Q: The target is a bacterial restriction endonuclease: MINNNDIKKSFNKKKNFWEIDKIKEGFKKFFNENNRYPTATEIDECSYLPASRTLQRRFNGVVGLRQALKLDITDFTKGKVRSEKAKNVNKRAYTLEKNIYDFLNKKFGVEFVHREYFFSDDHRTRTDFFVYHKHGQFSVDVFYPSNKHNFIGCLNSKMRTYRSDVMMQYPVIFLQMNENLKREDIDKVLINKKNKLRSDQQVMCYEEFKNFCSKKTSNTVI

The starting minibinder is: MKKEVRKALAKLFAEAFREYKPAEALLKILEKYNSKSKGKSLSKETKERYKRIYEENKGKNVVLPPDVYREIIDAYLDALEELS

Structure prediction before any mutation:
Amino acid sequence: MINNNDIKKSFNKKKNFWEIDKIKEGFKKFFNENNRYPTATEIDECSYLPASRTLQRRFNGVVGLRQALKLDITDFTKGKVRSEKAKNVNKRAYTLEKNIYDFLNKKFGVEFVHREYFFSDDHRTRTDFFVYHKHGQFSVDVFYPSNKHNFIGCLNSKMRTYRSDVMMQYPVIFLQMNENLKREDIDKVLINKKNKLRSDQQVMCYEEFKNFCSKKTSNTVI
Amino acid sequence: MKKEVRKALAKLFAEAFREYKPAEALLKILEKYNSKSKGKSLSKETKERYKRIYEENKGKNVVLPPDVYREIIDAYLDALEELS
């Protein structure tokens, strides 16, 4: 039950930036009522969600929005082939993310690996993993681009998200998990971008990420 | 240190950091330690250090330095082992 203080806090915000948790709640509410996620038109008609264009601009399109919100969309109303393909993609993504978490826990210790870590009060600045090692900290933001075009869009969205002052204090690894995107493909995108990655931002595939972590000294001495 | 104690700590920290800013989360963990301690408490110096960190950082999204974070974890683990 929402108490009076929570209601008053929502009421007193003059610049009403939609918090990612409130956006997640809105999408969950729609899902619970309709057993599917809303179309762009339905988002615009929904009083408890921001305009769809606002969401897409903030998160650089629908793919960026889904990744930022960590939505797990199951399409039980589509054809069997589509439904099975969606289930397999979701299962693979879940397995890969669990493997990354298990790896980080083994290397750094579970008490030094934080999932879904929020840097800001408005919950707009979240990272998938935040890791403490002996000499510092780093962020990991995992994404699963479907192809090179999607990779570019996701990366642009992540670069905007990680512009806050607090997040800029720590290295961030944009961990791309599509096996078919080779280092050469990634480098071509980075060279051609007008807006360059900052020195605190890096794009890695999983093997590069494992090497990066192997060079860090763990706080766990056991 | 036993695997079970480390697992319990990880769960506690994950819950605290989901609900509170980093400095506040560690203060909440410290409060739980004090309520469960039997005759063993953090030193006056350590308590004053964490209180100062909390006062300087409450309401802010700041990340605690690794050495401060490790010290809090170590103190909590030592207290848990002594209670076991």

A: Every structure and every verdict on binding here is a computed prediction, not a measurement.

Q: Would P65N/P66N/R70N make the binder better?

A: Probably not; predicted binding is worse. Asparagines replace a loop proline and the proline and arginine early in helix 4. Neither design docks convincingly, so contacts cannot explain it. The start stays as the reference, the best design so far, on which each step builds.

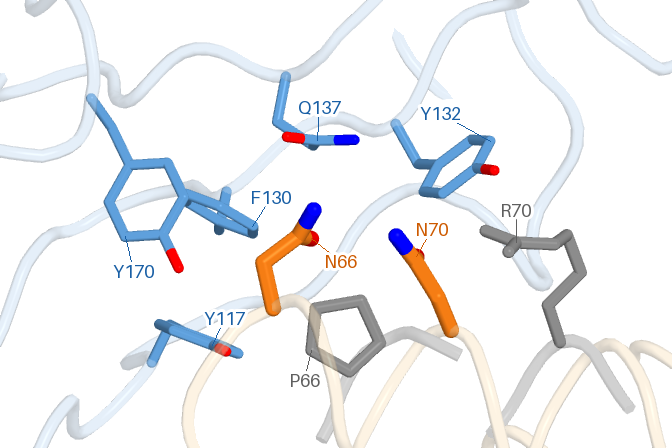
P66N/R70N near target Y117, Y132 and Q137, with old side chains gray, new ones orange and target residues blue. Throughout, dashed lines are the polar contacts of just the one model drawn; the discussion ignores those that don't recur across predictions.

Q: Is the N61F variant worth pursuing?

A: Not for binding, which is predicted to be about unchanged. An aromatic ring at this loop position still leaves the binder without a reliable placement, and it is not kept.

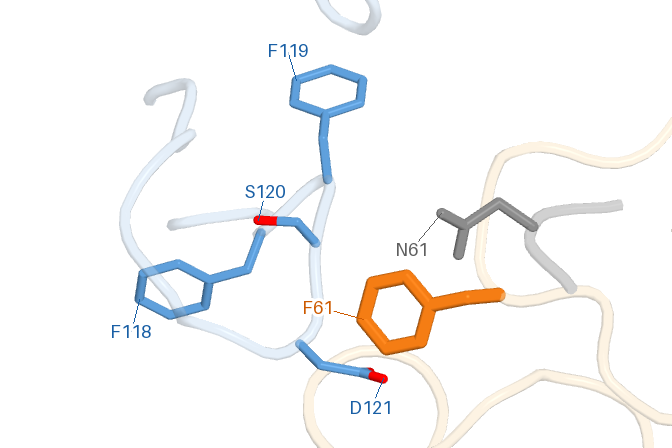
N61F near target F118, F119 and S120.

Q: Would N61L/V63I/Y69V hurt the binder's grip?

A: Yes, it is expected to weaken binding. The loop becomes more hydrophobic and helix 4 loses a ring, but there is no trustworthy complex to show why that hurts.

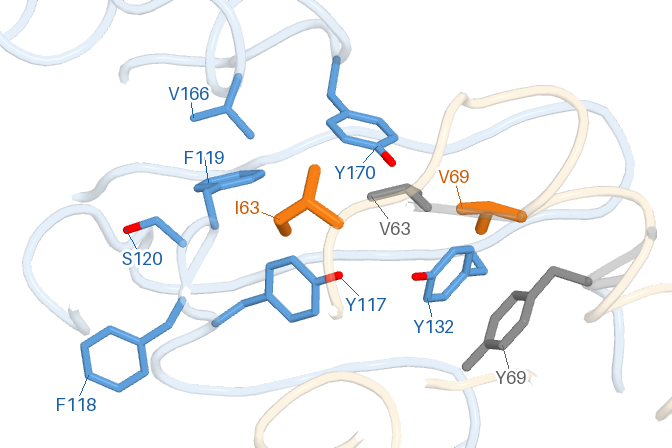
V63I/Y69V near target Y117, Y132 and Y170.

Q: Does G59Y/V63W/R70I leave binding unchanged?

A: No, predicted binding goes down. The loop gains bulky aromatics and helix 4 loses a charge. Docking stays uncertain, leaving the cause open.

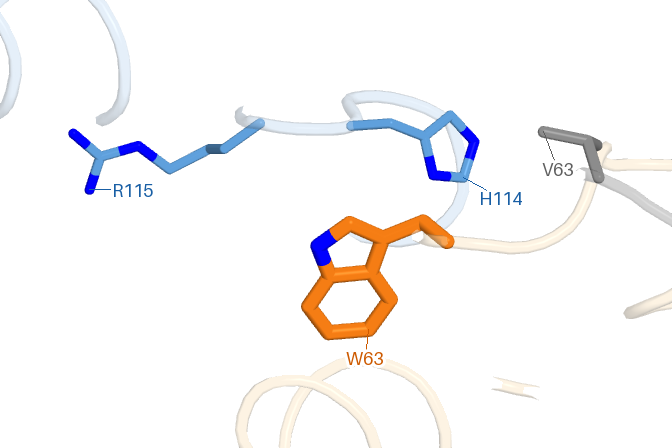
V63W near target H114 and R115.

Q: How does V5K/R49K/D74E stack up against the reference?

A: Ahead of it on predicted binding, and it becomes the reference. A credible complex now appears, with binder E74 in helix 4 resting against target V221. Binder K5 in helix 1 and K49 in helix 3 make no consistent contact. Glutamate's extra reach may help, but no substitution is tested alone.

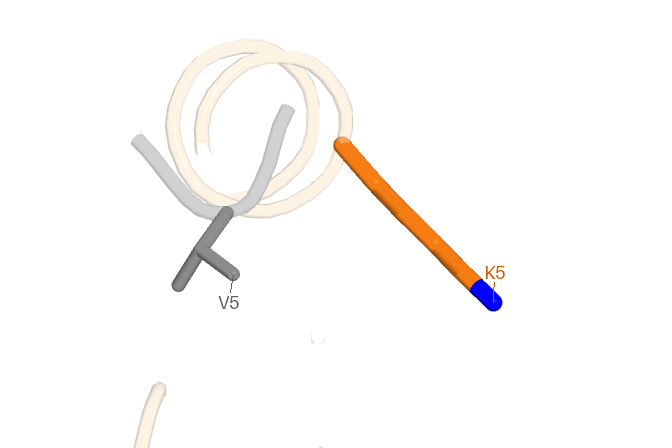
V5K, with no target residue close enough to draw.

Q: Is A14R expected to increase affinity?

A: No, a decrease is expected. Binder A14, in helix 1, nestles against target E111, and its backbone hydrogen-bonds to target H114. With arginine the docking becomes unreliable, suggesting too little room for a long side chain.

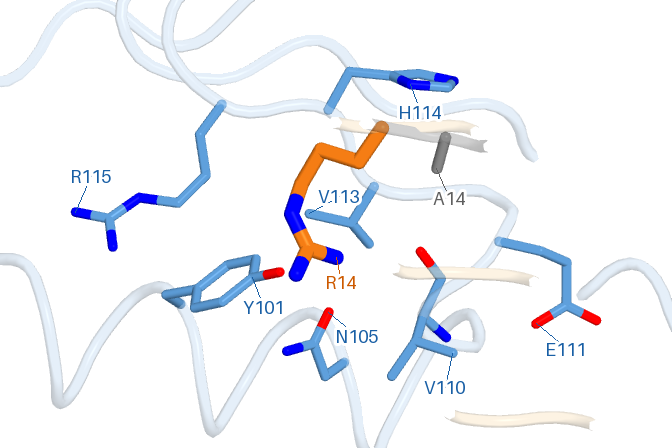
A14R near target V110, E111 and H114.

Q: Would R6Y make the binder better?

A: Probably not; modelled binding is worse. Binder R6, in helix 1, only grazes target V221 and I222, yet tyrosine leaves no clear binding mode. A rigid ring may fit less easily than a flexible chain, though such faint contacts explain little.

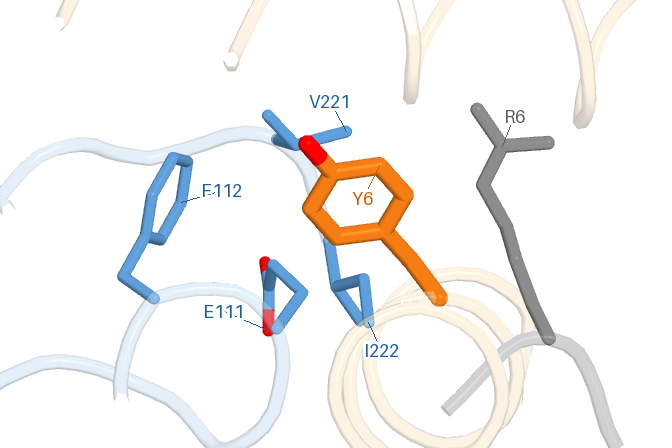
R6Y near target V221 and I222.

Q: Is A14I/K32V/N61L worth pursuing for binding?

A: No, it is predicted to bind far worse, with no dependable docking. In the reference, binder A14 meets target E111 and H114, binder K32 in helix 2 has no lasting contact, and binder N61 brushes target F119. Crowding at position 14 would fit the arginine result, but the other substitutions may contribute.

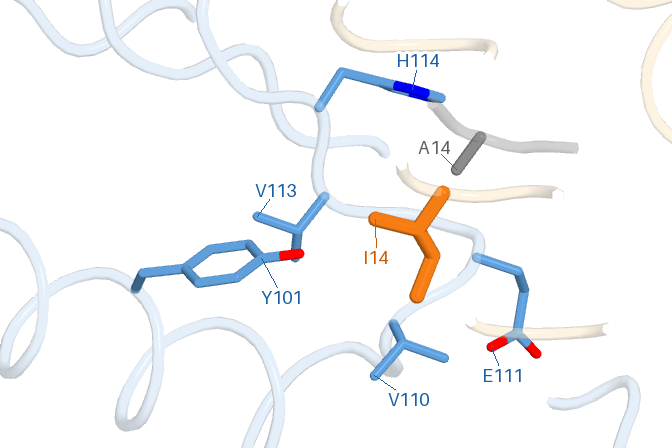
A14I near target V110, E111 and H114.

Q: Would K32V/Y33F/G59D hurt the binder's grip?

A: No, the predicted grip improves greatly, making this the reference. Neither helix 2 position held the target before; now binder V32 lies against target S10, and binder F33 against target I2 and I7. Shedding a charge and a hydroxyl plausibly suits this largely nonpolar patch, though the credit cannot be divided. Binder D59, in the loop, stays out of steady contact, as the glycine did. Elsewhere, binder R70 gains a hydrogen bond to the backbone of target N219, while binder I73 loses target V221.

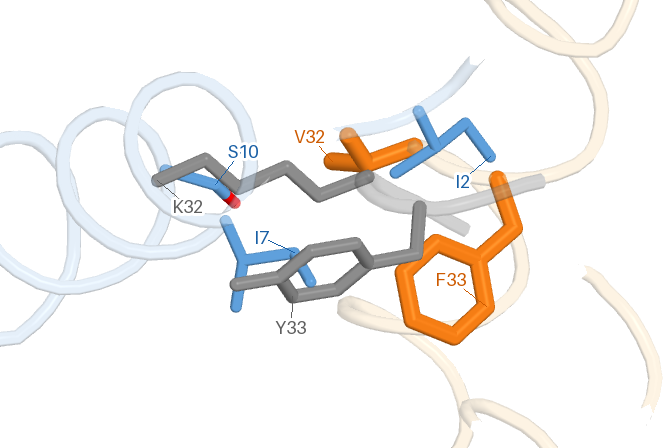
K32V/Y33F near target I2, I7 and S10.

Q: Does F17Q/I73H/Y76T leave binding unchanged?

A: No, predicted binding falls sharply, and the placement becomes uncertain. In the reference's helix 4, I73 sits against target E111 and F112, and Y76 skims target I7 and F11. Binder F17, in helix 1, has no stable contact. More polar side chains may spoil hydrophobic packing, at the interface or within the binder.

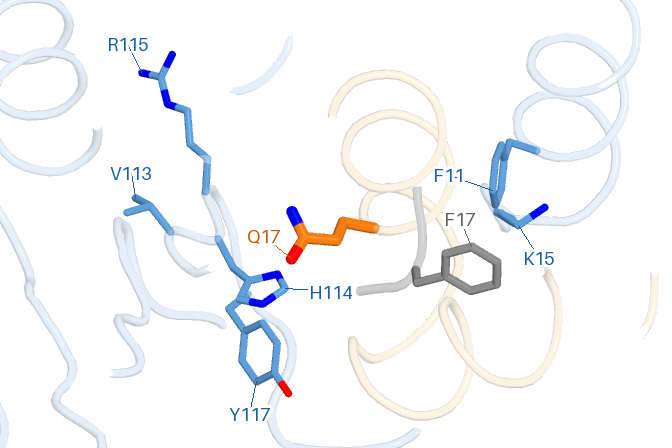
F17Q near target F11, H114 and Y117.

Q: How does F17V compare with the reference?

A: Far ahead on computed binding, so it takes over as the reference. Binder V17 packs against target H114, which phenylalanine did not engage. Binder R6 gains a hydrogen bond to the backbone of target V221, and binder V63 meets target Q137, although binder V62 loses its packing with target Y117. A compact hydrophobic side chain may let helix 1 seat better.

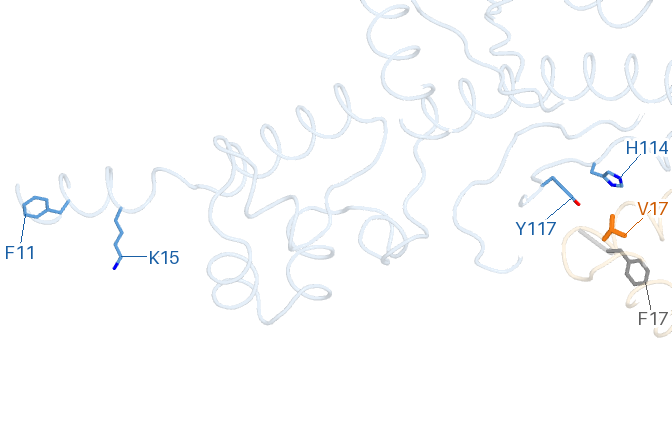
F17V near target F11, H114 and Y117.

Q: Is A10K/R18W/Y69I expected to increase affinity?

A: No, a large decrease is expected, with no convincing complex. Binder Y69 fits against target F112, H114 and Y132, and hydrogen-bonds to target H114 and the E111 backbone. Isoleucine has neither its ring nor its hydroxyl, a likely cost. But helix 1 changes too, where binder A10 contacts target I222 and binder R18 lightly touches target R115, E116 and H123, so the blame is uncertain.

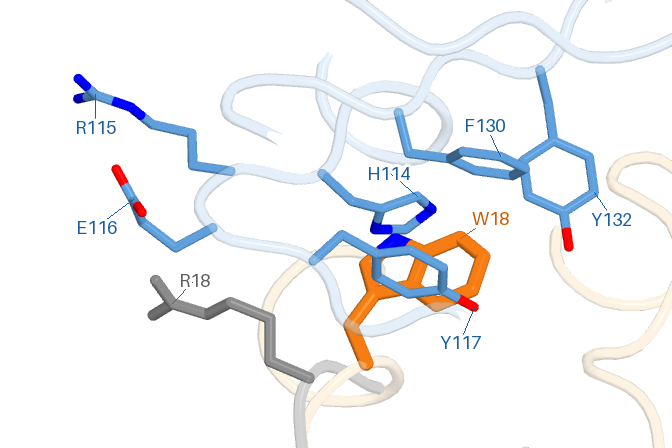
R18W near target R115, E116 and Y117.

Q: Would V17T/K21R/E74D make the binder better?

A: Probably not; predicted binding is far worse. Binder T17 trades packing against target H114 for a hydrogen bond, the shorter binder D74 scarcely reaches target V221, and binder loop position 21 loses a faint contact with target D121. Binder R6 and R70 also lose their hydrogen bonds to the target backbone. The new bond apparently cannot repay these losses.

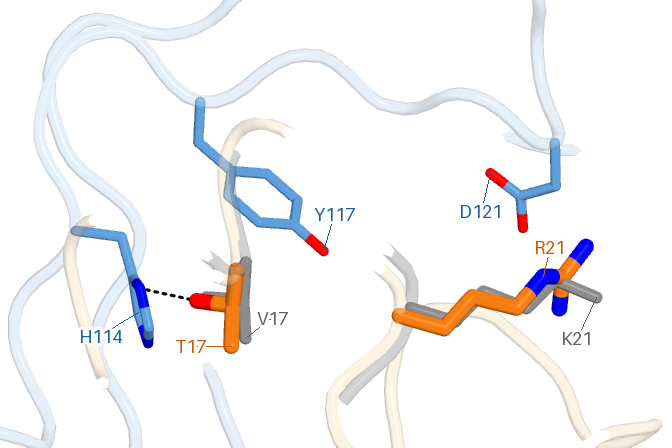
V17T/K21R near target H114, Y117 and D121.

Q: Is A10V/K21Q/D67N worth pursuing for binding?

A: No, it is predicted to bind worse. Binder V10 keeps target I222 and adds E111, binder K7 reaches target I222, and binder R18 gains a salt bridge to target E116 and a backbone hydrogen bond with target F118. However, binder R6 loses its bond to target V221. Light contacts also vanish, from binder position 21 to target D121 and from position 67, in helix 4, to target K134 and N219. The contacts do not clearly explain the drop; new ones need not mean a better design.

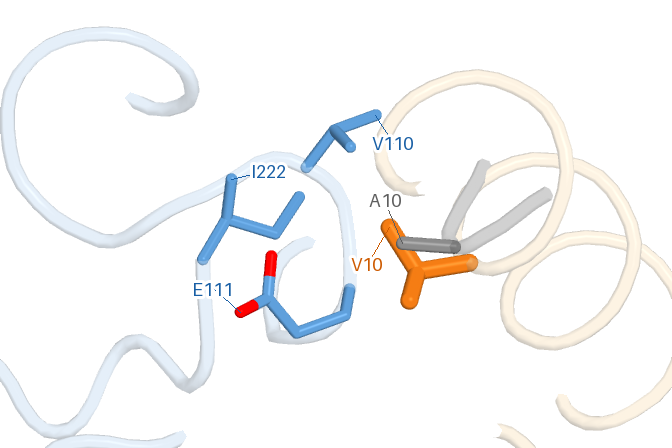
A10V near target V110, E111 and I222.

Q: Would R6K/K49E/V62D hurt the binder's grip?

A: Yes, modelled binding weakens greatly. Binder loop residue V62 lies against target F119 and S120, with a backbone hydrogen bond to target Y117; aspartate keeps none of this, perhaps because a charge suits that aromatic surface poorly. Binder K6 still touches target I222 but lacks arginine's bond to target V221, and binder position 49 remains out of contact. Binder V63 gains target Y132, but binder A10 and V17 lose their packing, and binder R70 its bond to the target N219 backbone. No single substitution can be blamed.

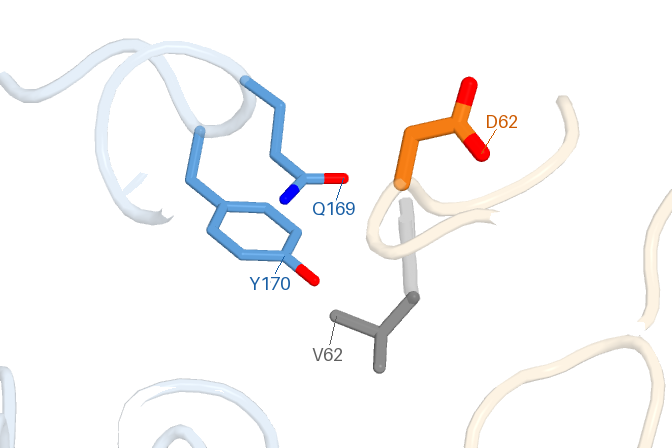
V62D near target Q169 and Y170.

Q: Which design is best overall?

A: The one from the F17V step, carrying V5K/F17V/K32V/Y33F/R49K/G59D/D74E. It is predicted to bind far better than the start, with a confidently modelled interface: MKKEKRKALAKLFAEAVREYKPAEALLKILEVFNSKSKGKSLSKETKEKYKRIYEENKDKNVVLPPDVYREIIEAYLDALEELS

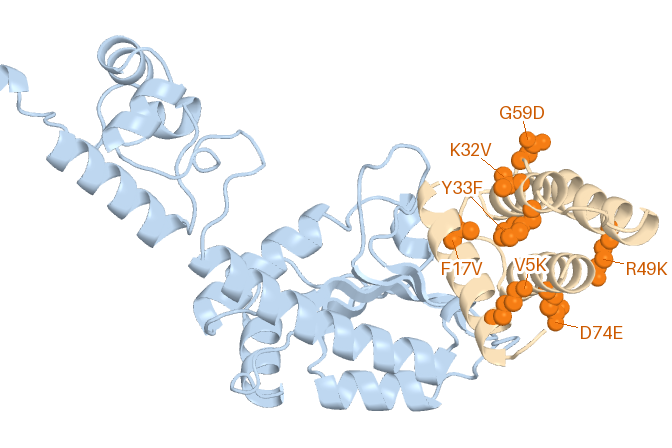
The final complex, target pale blue and binder pale orange, with side chains that differ from the start as orange spheres.

Q: What does this target want from a binder?

A: The predictions favor small side chains on helix 1: binder A10 against target I222, A14 against target E111, and V17 against target H114, the only gain traced to a single substitution. They favor a nonpolar binder stretch, V62, V63, L64 and P66, offering packing and backbone hydrogen bonds around target Y117, F119, Y132 and Q137.

On helix 4, binder Y69 supplies a ring and hydrogen bonds around target H114, and binder I73 adds hydrophobic contact with target F112. Long side chains at binder R6, R70 and E74 reach the target's tail, N219 to I222, where the arginines bond to its backbone. Nonpolar binder V32 and F33 accompany a large gain, though their contacts are not among those of the final interface.

The predictions disfavor bulk at binder position 14 and tyrosine at 6. Less certainly, since these come in combinations, they disfavor a charge at 62, polar residues at 17 or 73, shortening 74, and losing the tyrosine at 69.